An arginine stands beside a patch of nonpolar side chains on the target, a bacterial PemK/MazF family toxin from a type II toxin-antitoxin system. The binder modelled against this site is a 117-residue nanobody. All structures and outcomes here are computed predictions, and real binding may differ.

Target sequence: MRRIVRGEVWIVDLGYQGKIRPCVVISQEPEDIDRDLRTVAPFTTQPRRSRFEVPLDVPALSREKSVVDAQNLMTTTSSKFLRKVGRLSGVQLDEVCAAARAWLEL

Starting nanobody: QLQLVESGGGLVQAGGSMRLSCAASGFSDDDIIGWHRQAPGKQRELVAKIDRGITSYDDSVKGRFTISRDNTKNTVYLQMNSLKVEDTAVYYCAAFRIRGSDIKAYWGQGTQVTVSS

The two are predicted to dock like this:
Amino acid sequence: MRRIVRGEVWIVDLGYQGKIRPCVVISQEPEDIDRDLRTVAPFTTQPRRSRFEVPLDVPALSREKSVVDAQNLMTTTSSKFLRKVGRLSGVQLDEVCAAARAWLEL
Amino acid sequence: QLQLVESGGGLVQAGGSMRLSCAASGFSDDDIIGWHRQAPGKQRELVAKIDRGITSYDDSVKGRFTISRDNTKNTVYLQMNSLKVEDTAVYYCAAFRIRGSDIKAYWGQGTQVTVSS
């Protein structure tokens, strides 16, 4: 099934220059009348201590800390999602979404 | 390290069929393998993939294209039927090898598919 659920971590083809990154899904599941879109926040390989970055411990990605760039939100179609590799805890997801809300002033 | 070589492209009339092949130096069972295409002036897009035996397709090609993999030959195929002019693009074979947080992408050099009306 092509379910892509909020809080899951996927390998996503971001569509430019072969950039393929782990991303966390922060949007809800669309219904049939909605567009086939998901909004994600990518894990970055170049953290810069921004207040919109969220350090997380996600064992499936590495044994080192991983950092989500909640400023770099991307929306794309389900066809760009290559593989589910994990899922954030409720606390971890809350942290990512709080950073994204802060970035967007929502 | 992983080398991918596409073949089978060329000129075909609309409504026709064509099969692309991607020969690899060696696939792992855990690789995500797929076909992407890039039409002139457009971004490269995923057309079809196989992930541990599970196939998926872009909506624009569902029912017309079939991806398959022969593990004994380290080869992946794209059978393209009912071709349309809109399918004209350079088709790239790609493999994504995931080792924990390490994602390595391997790309072939591409093969041109041209669909004439």

That arginine, target R83, meets the binder's CDR1, CDR2 and CDR3 loops. Each variant below alters the baseline, the best nanobody so far, and is compared with it.

F96→Y adds a hydroxyl to a CDR3 ring resting on target I20 and L82. The predicted interaction is neither stronger nor weaker, so F96 stays. Tyrosine touches the same residues, and its hydroxyl apparently adds nothing.

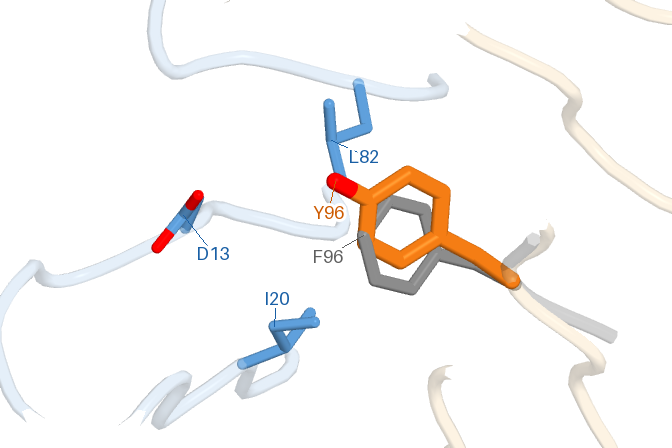
F96→Y, with the old side chain in gray, the new in orange and target D13, I20 and L82 in blue. Here and below, any dashes link polar atoms that lie close in one sampled model; some don't hold up in repeat predictions, and the text doesn't count them.

F96→I replaces that ring on target I20 and L82 with a smaller, branched side chain. Predicted affinity climbs, and I96 enters the baseline. Isoleucine keeps both partners, so it may simply fit this nonpolar surface better.

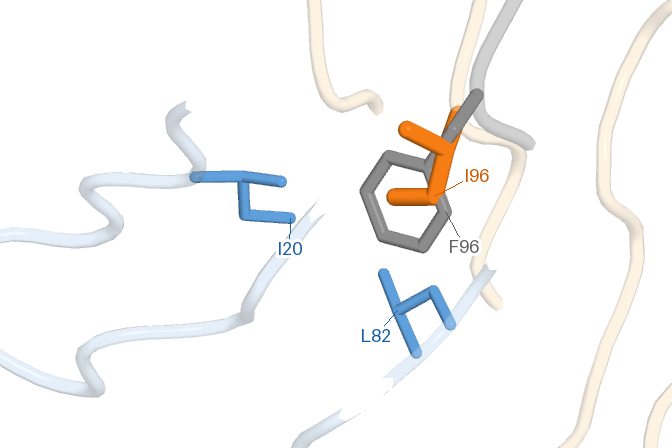
F96→I beside target I20 and L82.

D51→Q removes the CDR2 charge that pairs with target R83, while I96→W enlarges the residue on target I20 and L82. The pair is predicted to be highly unfavorable for binding and is dropped. No reliable binding pose emerges, which could reflect the missing salt bridge, crowding by tryptophan, or both.

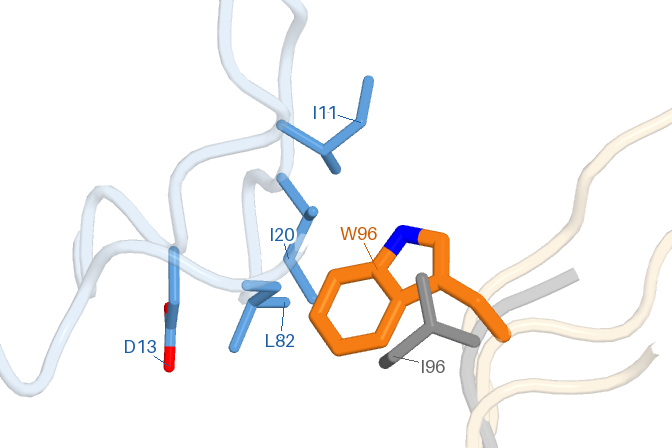
I96→W laid onto the earlier design's pose, near target I11, D13, I20 and L82.

Y57→D alters a CDR2 residue with no consistent target contact. The change is expected to be neutral for binding, and Y57 stays. Aspartate finds no partner either, which probably explains the tolerance.

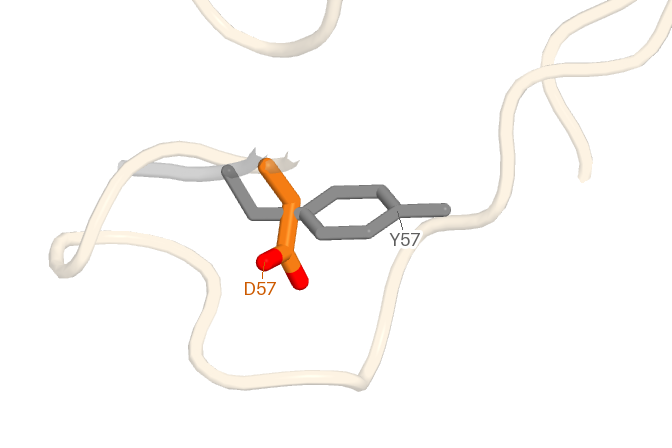
Y57→D, with no target residue near enough to draw.

K49→M and D51→Q alter CDR2, where lysine hydrogen-bonds to the backbone of target L82 and aspartate pairs with target R83. The predicted interaction becomes far weaker, and neither is kept. The nanobody cannot be placed with confidence. Methionine cannot donate lysine's hydrogen bond and glutamine cannot form a salt bridge, so either may be responsible.

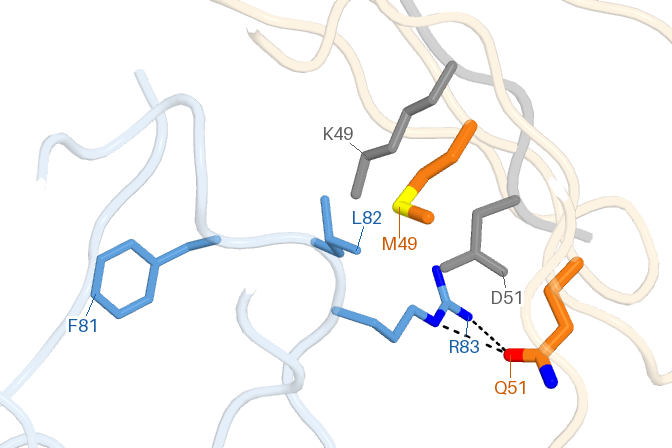
K49→M and D51→Q near target F81, L82 and R83.

I96→Y returns a ring to target I20 and L82, and S101→T alters a CDR3 serine whose backbone hydrogen-bonds to target R21 and L61. Modelled affinity slips, so the baseline stands. Y96 keeps its neighbors, while T101 leans on target P22 and L61 but loses the bond to the latter. Since tyrosine earlier only matched phenylalanine, giving up isoleucine plausibly contributes.

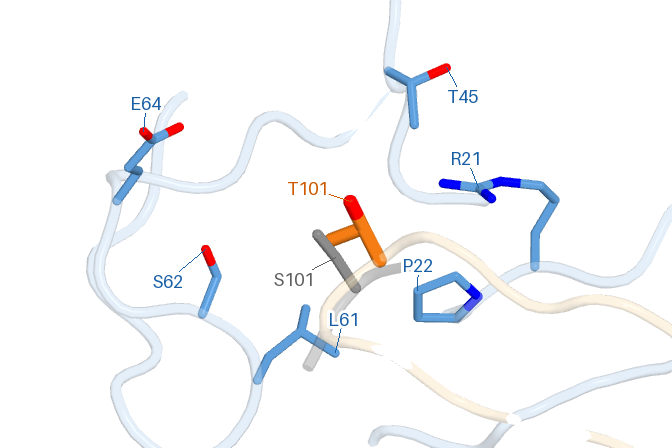
S101→T near target R21, P22 and L61.

S101→F places a large ring where serine bonds through its backbone to target R21 and L61. It is computed to be neutral for binding and is not kept. The ring reaches target P22, F43, T45, L61 and S62, but the backbone bonds disappear, perhaps cancelling the gain.

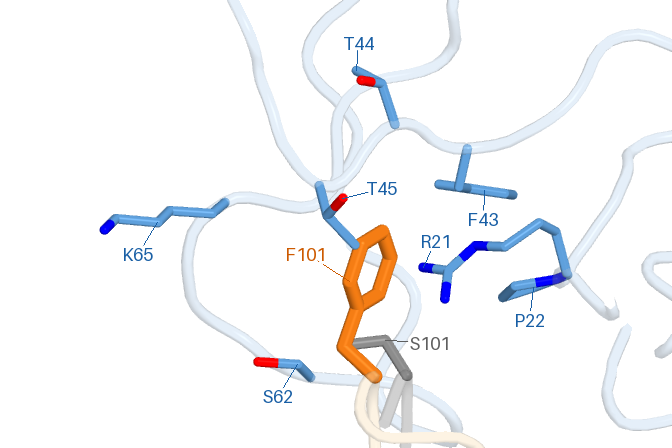
S101→F among target P22, F43, T45 and S62.

S101→L gives that same serine position, bonded to target R21 and L61, an aliphatic side chain. The change is predicted to benefit binding, and L101 joins the baseline. Leucine nestles against target F43 and L61 and retains the backbone bond to target R21. It seems to add packing with less disruption than phenylalanine.

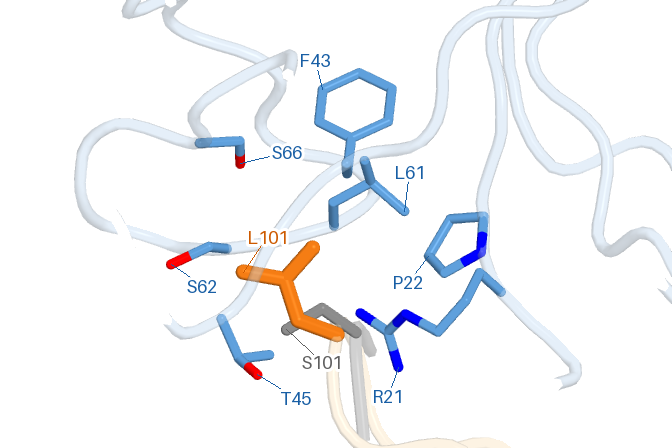
S101→L near target R21, F43 and L61.

L101→H puts a polar ring in place of the leucine on target F43 and L61. The modelled interaction is about as strong as before, and L101 stays. Histidine keeps leucine's contacts, touches target T45 and hydrogen-bonds to target S66, which may offset the cost of burying polar atoms.

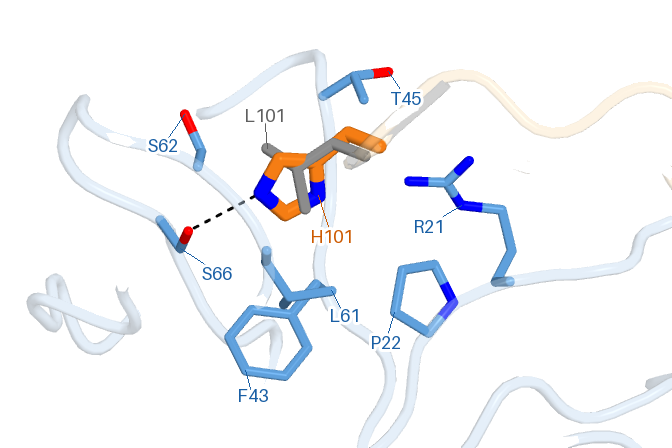
L101→H among target F43, T45, L61 and S66.

K49→Q neutralizes the lysine that contacts target L82 near target R2, and G100→I enlarges a CDR3 glycine that grazes target P22 and L61. Predicted affinity falls sharply, and both are discarded. Q49 preserves the contacts with target L82, but I100 makes little contact and binder L101 loses target R21 and F43. This suggests a distorted CDR3, though neither change is tested alone.

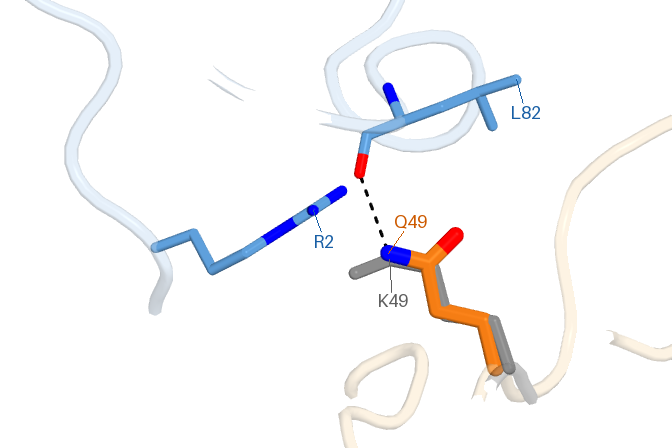
K49→Q beside target R2 and L82.

R52→D reverses the charge of a CDR2 arginine lying against target R83, which is also positive. The change is predicted to be unfavorable for binding, so R52 stays. Aspartate forms no lasting contact. Arginines can stack despite their like charges, and that packing may outweigh the repulsion here.

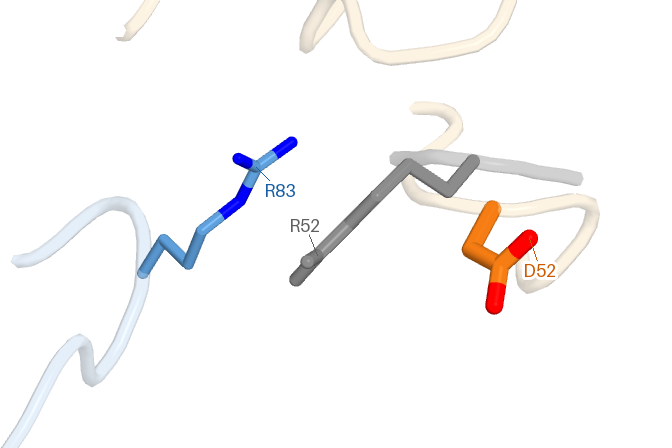
R52→D beside target R83.

I98→V trims a CDR3 residue on target I11 and R83, while L101→M makes the side chain on target F43 and L61 more flexible. Together they are expected to benefit binding, and both enter the baseline. Each keeps those partners, and M101 bonds backbone to backbone with target L61 in place of the bond to target R21. Binder D30 loses its salt bridge to target R83. The loop may settle more comfortably, but the credit cannot be divided.

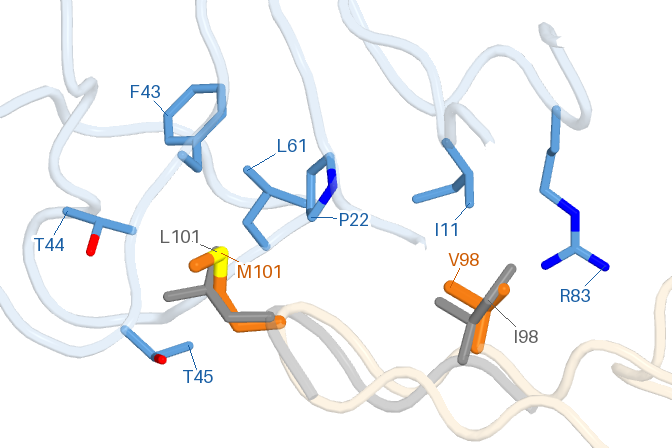
I98→V and L101→M with target I11, F43, L61 and R83.

V98→A and M101→V shorten both residues, the former on target I11 and R83, the latter on target F43 and L61. They make the predicted interaction weaker and are dropped. A98 only brushes target I11, and V101 touches target T45 and L61 but misses target F43. Both may be too short to fill their places.

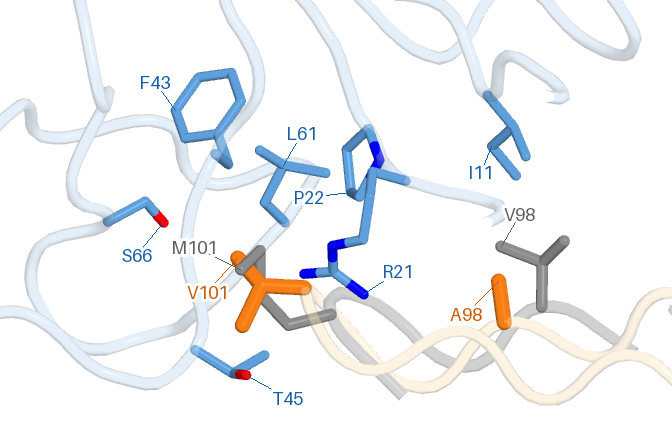
V98→A and M101→V near target I11, F43, T45 and L61.

G100→S adds a small side chain where glycine lightly touches target P22, A60 and L61. Computed affinity slips, and G100 stays. Serine hydrogen-bonds to the backbone of target L61, yet binder V98 loses touch with target R83. The loop may need glycine's conformational freedom more than an extra bond.

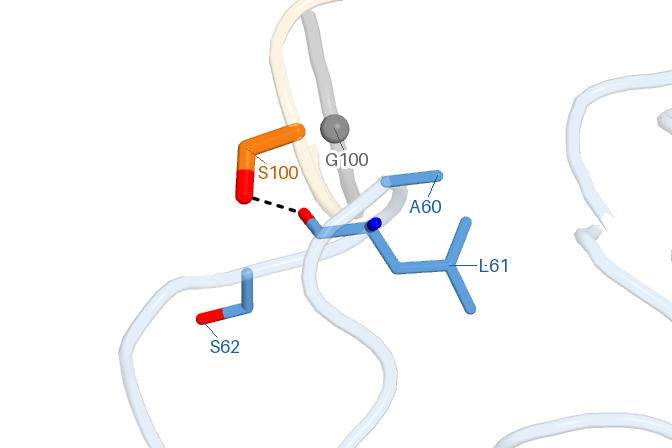
G100→S beside target A60, L61 and S62.

I103→L moves the branch point of a CDR3 side chain seated among target I11, I20, R21 and P22. This is predicted to be very unfavorable for binding, so I103 stays. Leucine has the same neighbors, but the nanobody shifts, and its framework residues R44 and L46 lose contacts with target S79, K80 and L82. Isoleucine's shape appears to help set the whole binding orientation.

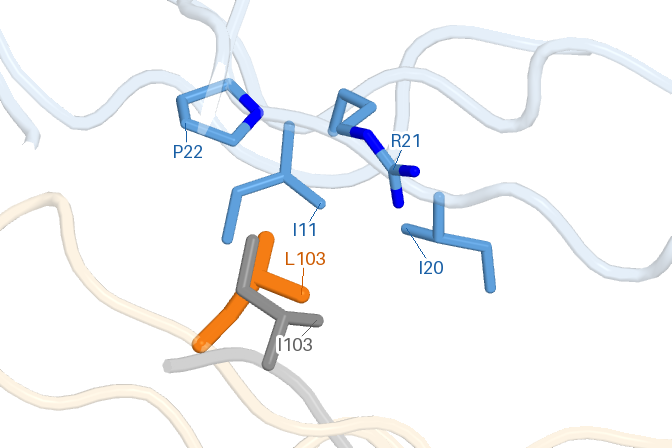
I103→L among target I11, I20, R21 and P22.

I96→A cuts the side chain on target I20 and L82 down to a methyl group. The change is expected to be detrimental to binding and is not kept. Alanine reaches only target I20, and binder L46 loses its hold on target S79 and L82. The patch is probably left underfilled.

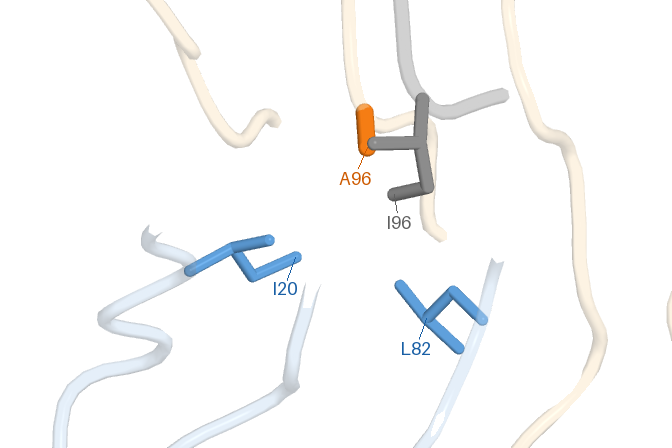
I96→A beside target I20 and L82.

I32→F enlarges a CDR1 residue on target L82 and R83, and V98→Y enlarges the valine on target I11 and R83. They make the modelled interaction far weaker, and the baseline stands. F32 retains target L82 and Y98 meets target I11 and V85, but neither rests on target R83. One or both rings may be too bulky for that space.

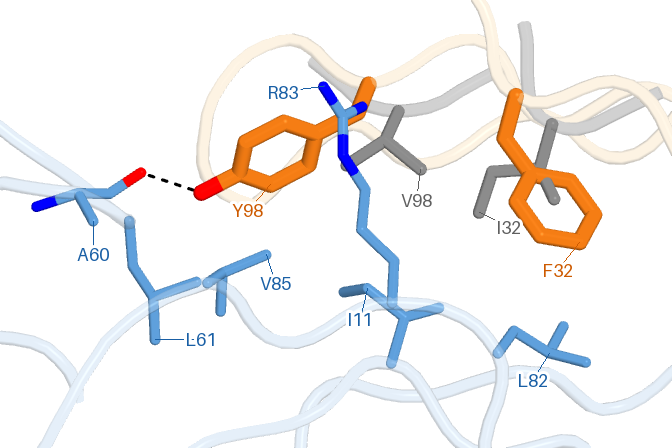
I32→F and V98→Y near target I11, L82, R83 and V85.

The best design overall carries F96→I, I98→V and S101→M. Its predicted binding is far better than that of the start, and its interface is modelled with confidence.

Final nanobody: QLQLVESGGGLVQAGGSMRLSCAASGFSDDDIIGWHRQAPGKQRELVAKIDRGITSYDDSVKGRFTISRDNTKNTVYLQMNSLKVEDTAVYYCAAIRVRGMDIKAYWGQGTQVTVSS

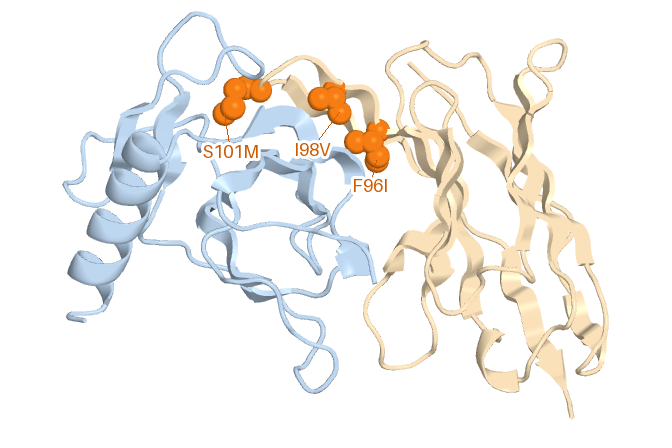
The final complex, with the target in pale blue, the binder in pale orange and side chains that differ from the start as orange spheres.

Against this target, the predictions favor medium-sized nonpolar side chains in CDR3: I96 on target I20 and L82, V98 on target I11 and R83, and I103 among target I11, I20 and P22. Binder position 101 does best when it reaches target F43 and L61 while keeping a backbone hydrogen bond, as methionine, leucine and histidine do. Around target L82 and R83, the predictions favor retaining the binder's R52 for packing. The same goes for its compact I32, hydrogen-bonding K49 and acidic D51, although the evidence for those three comes only from paired changes.

The predictions discourage alanine or aromatic rings at binder position 96, and probably at 98, along with replacing G100 or exchanging I103 for leucine. They favor a close fit that preserves the loop's backbone bonds and the framework's contact with the target over added bulk.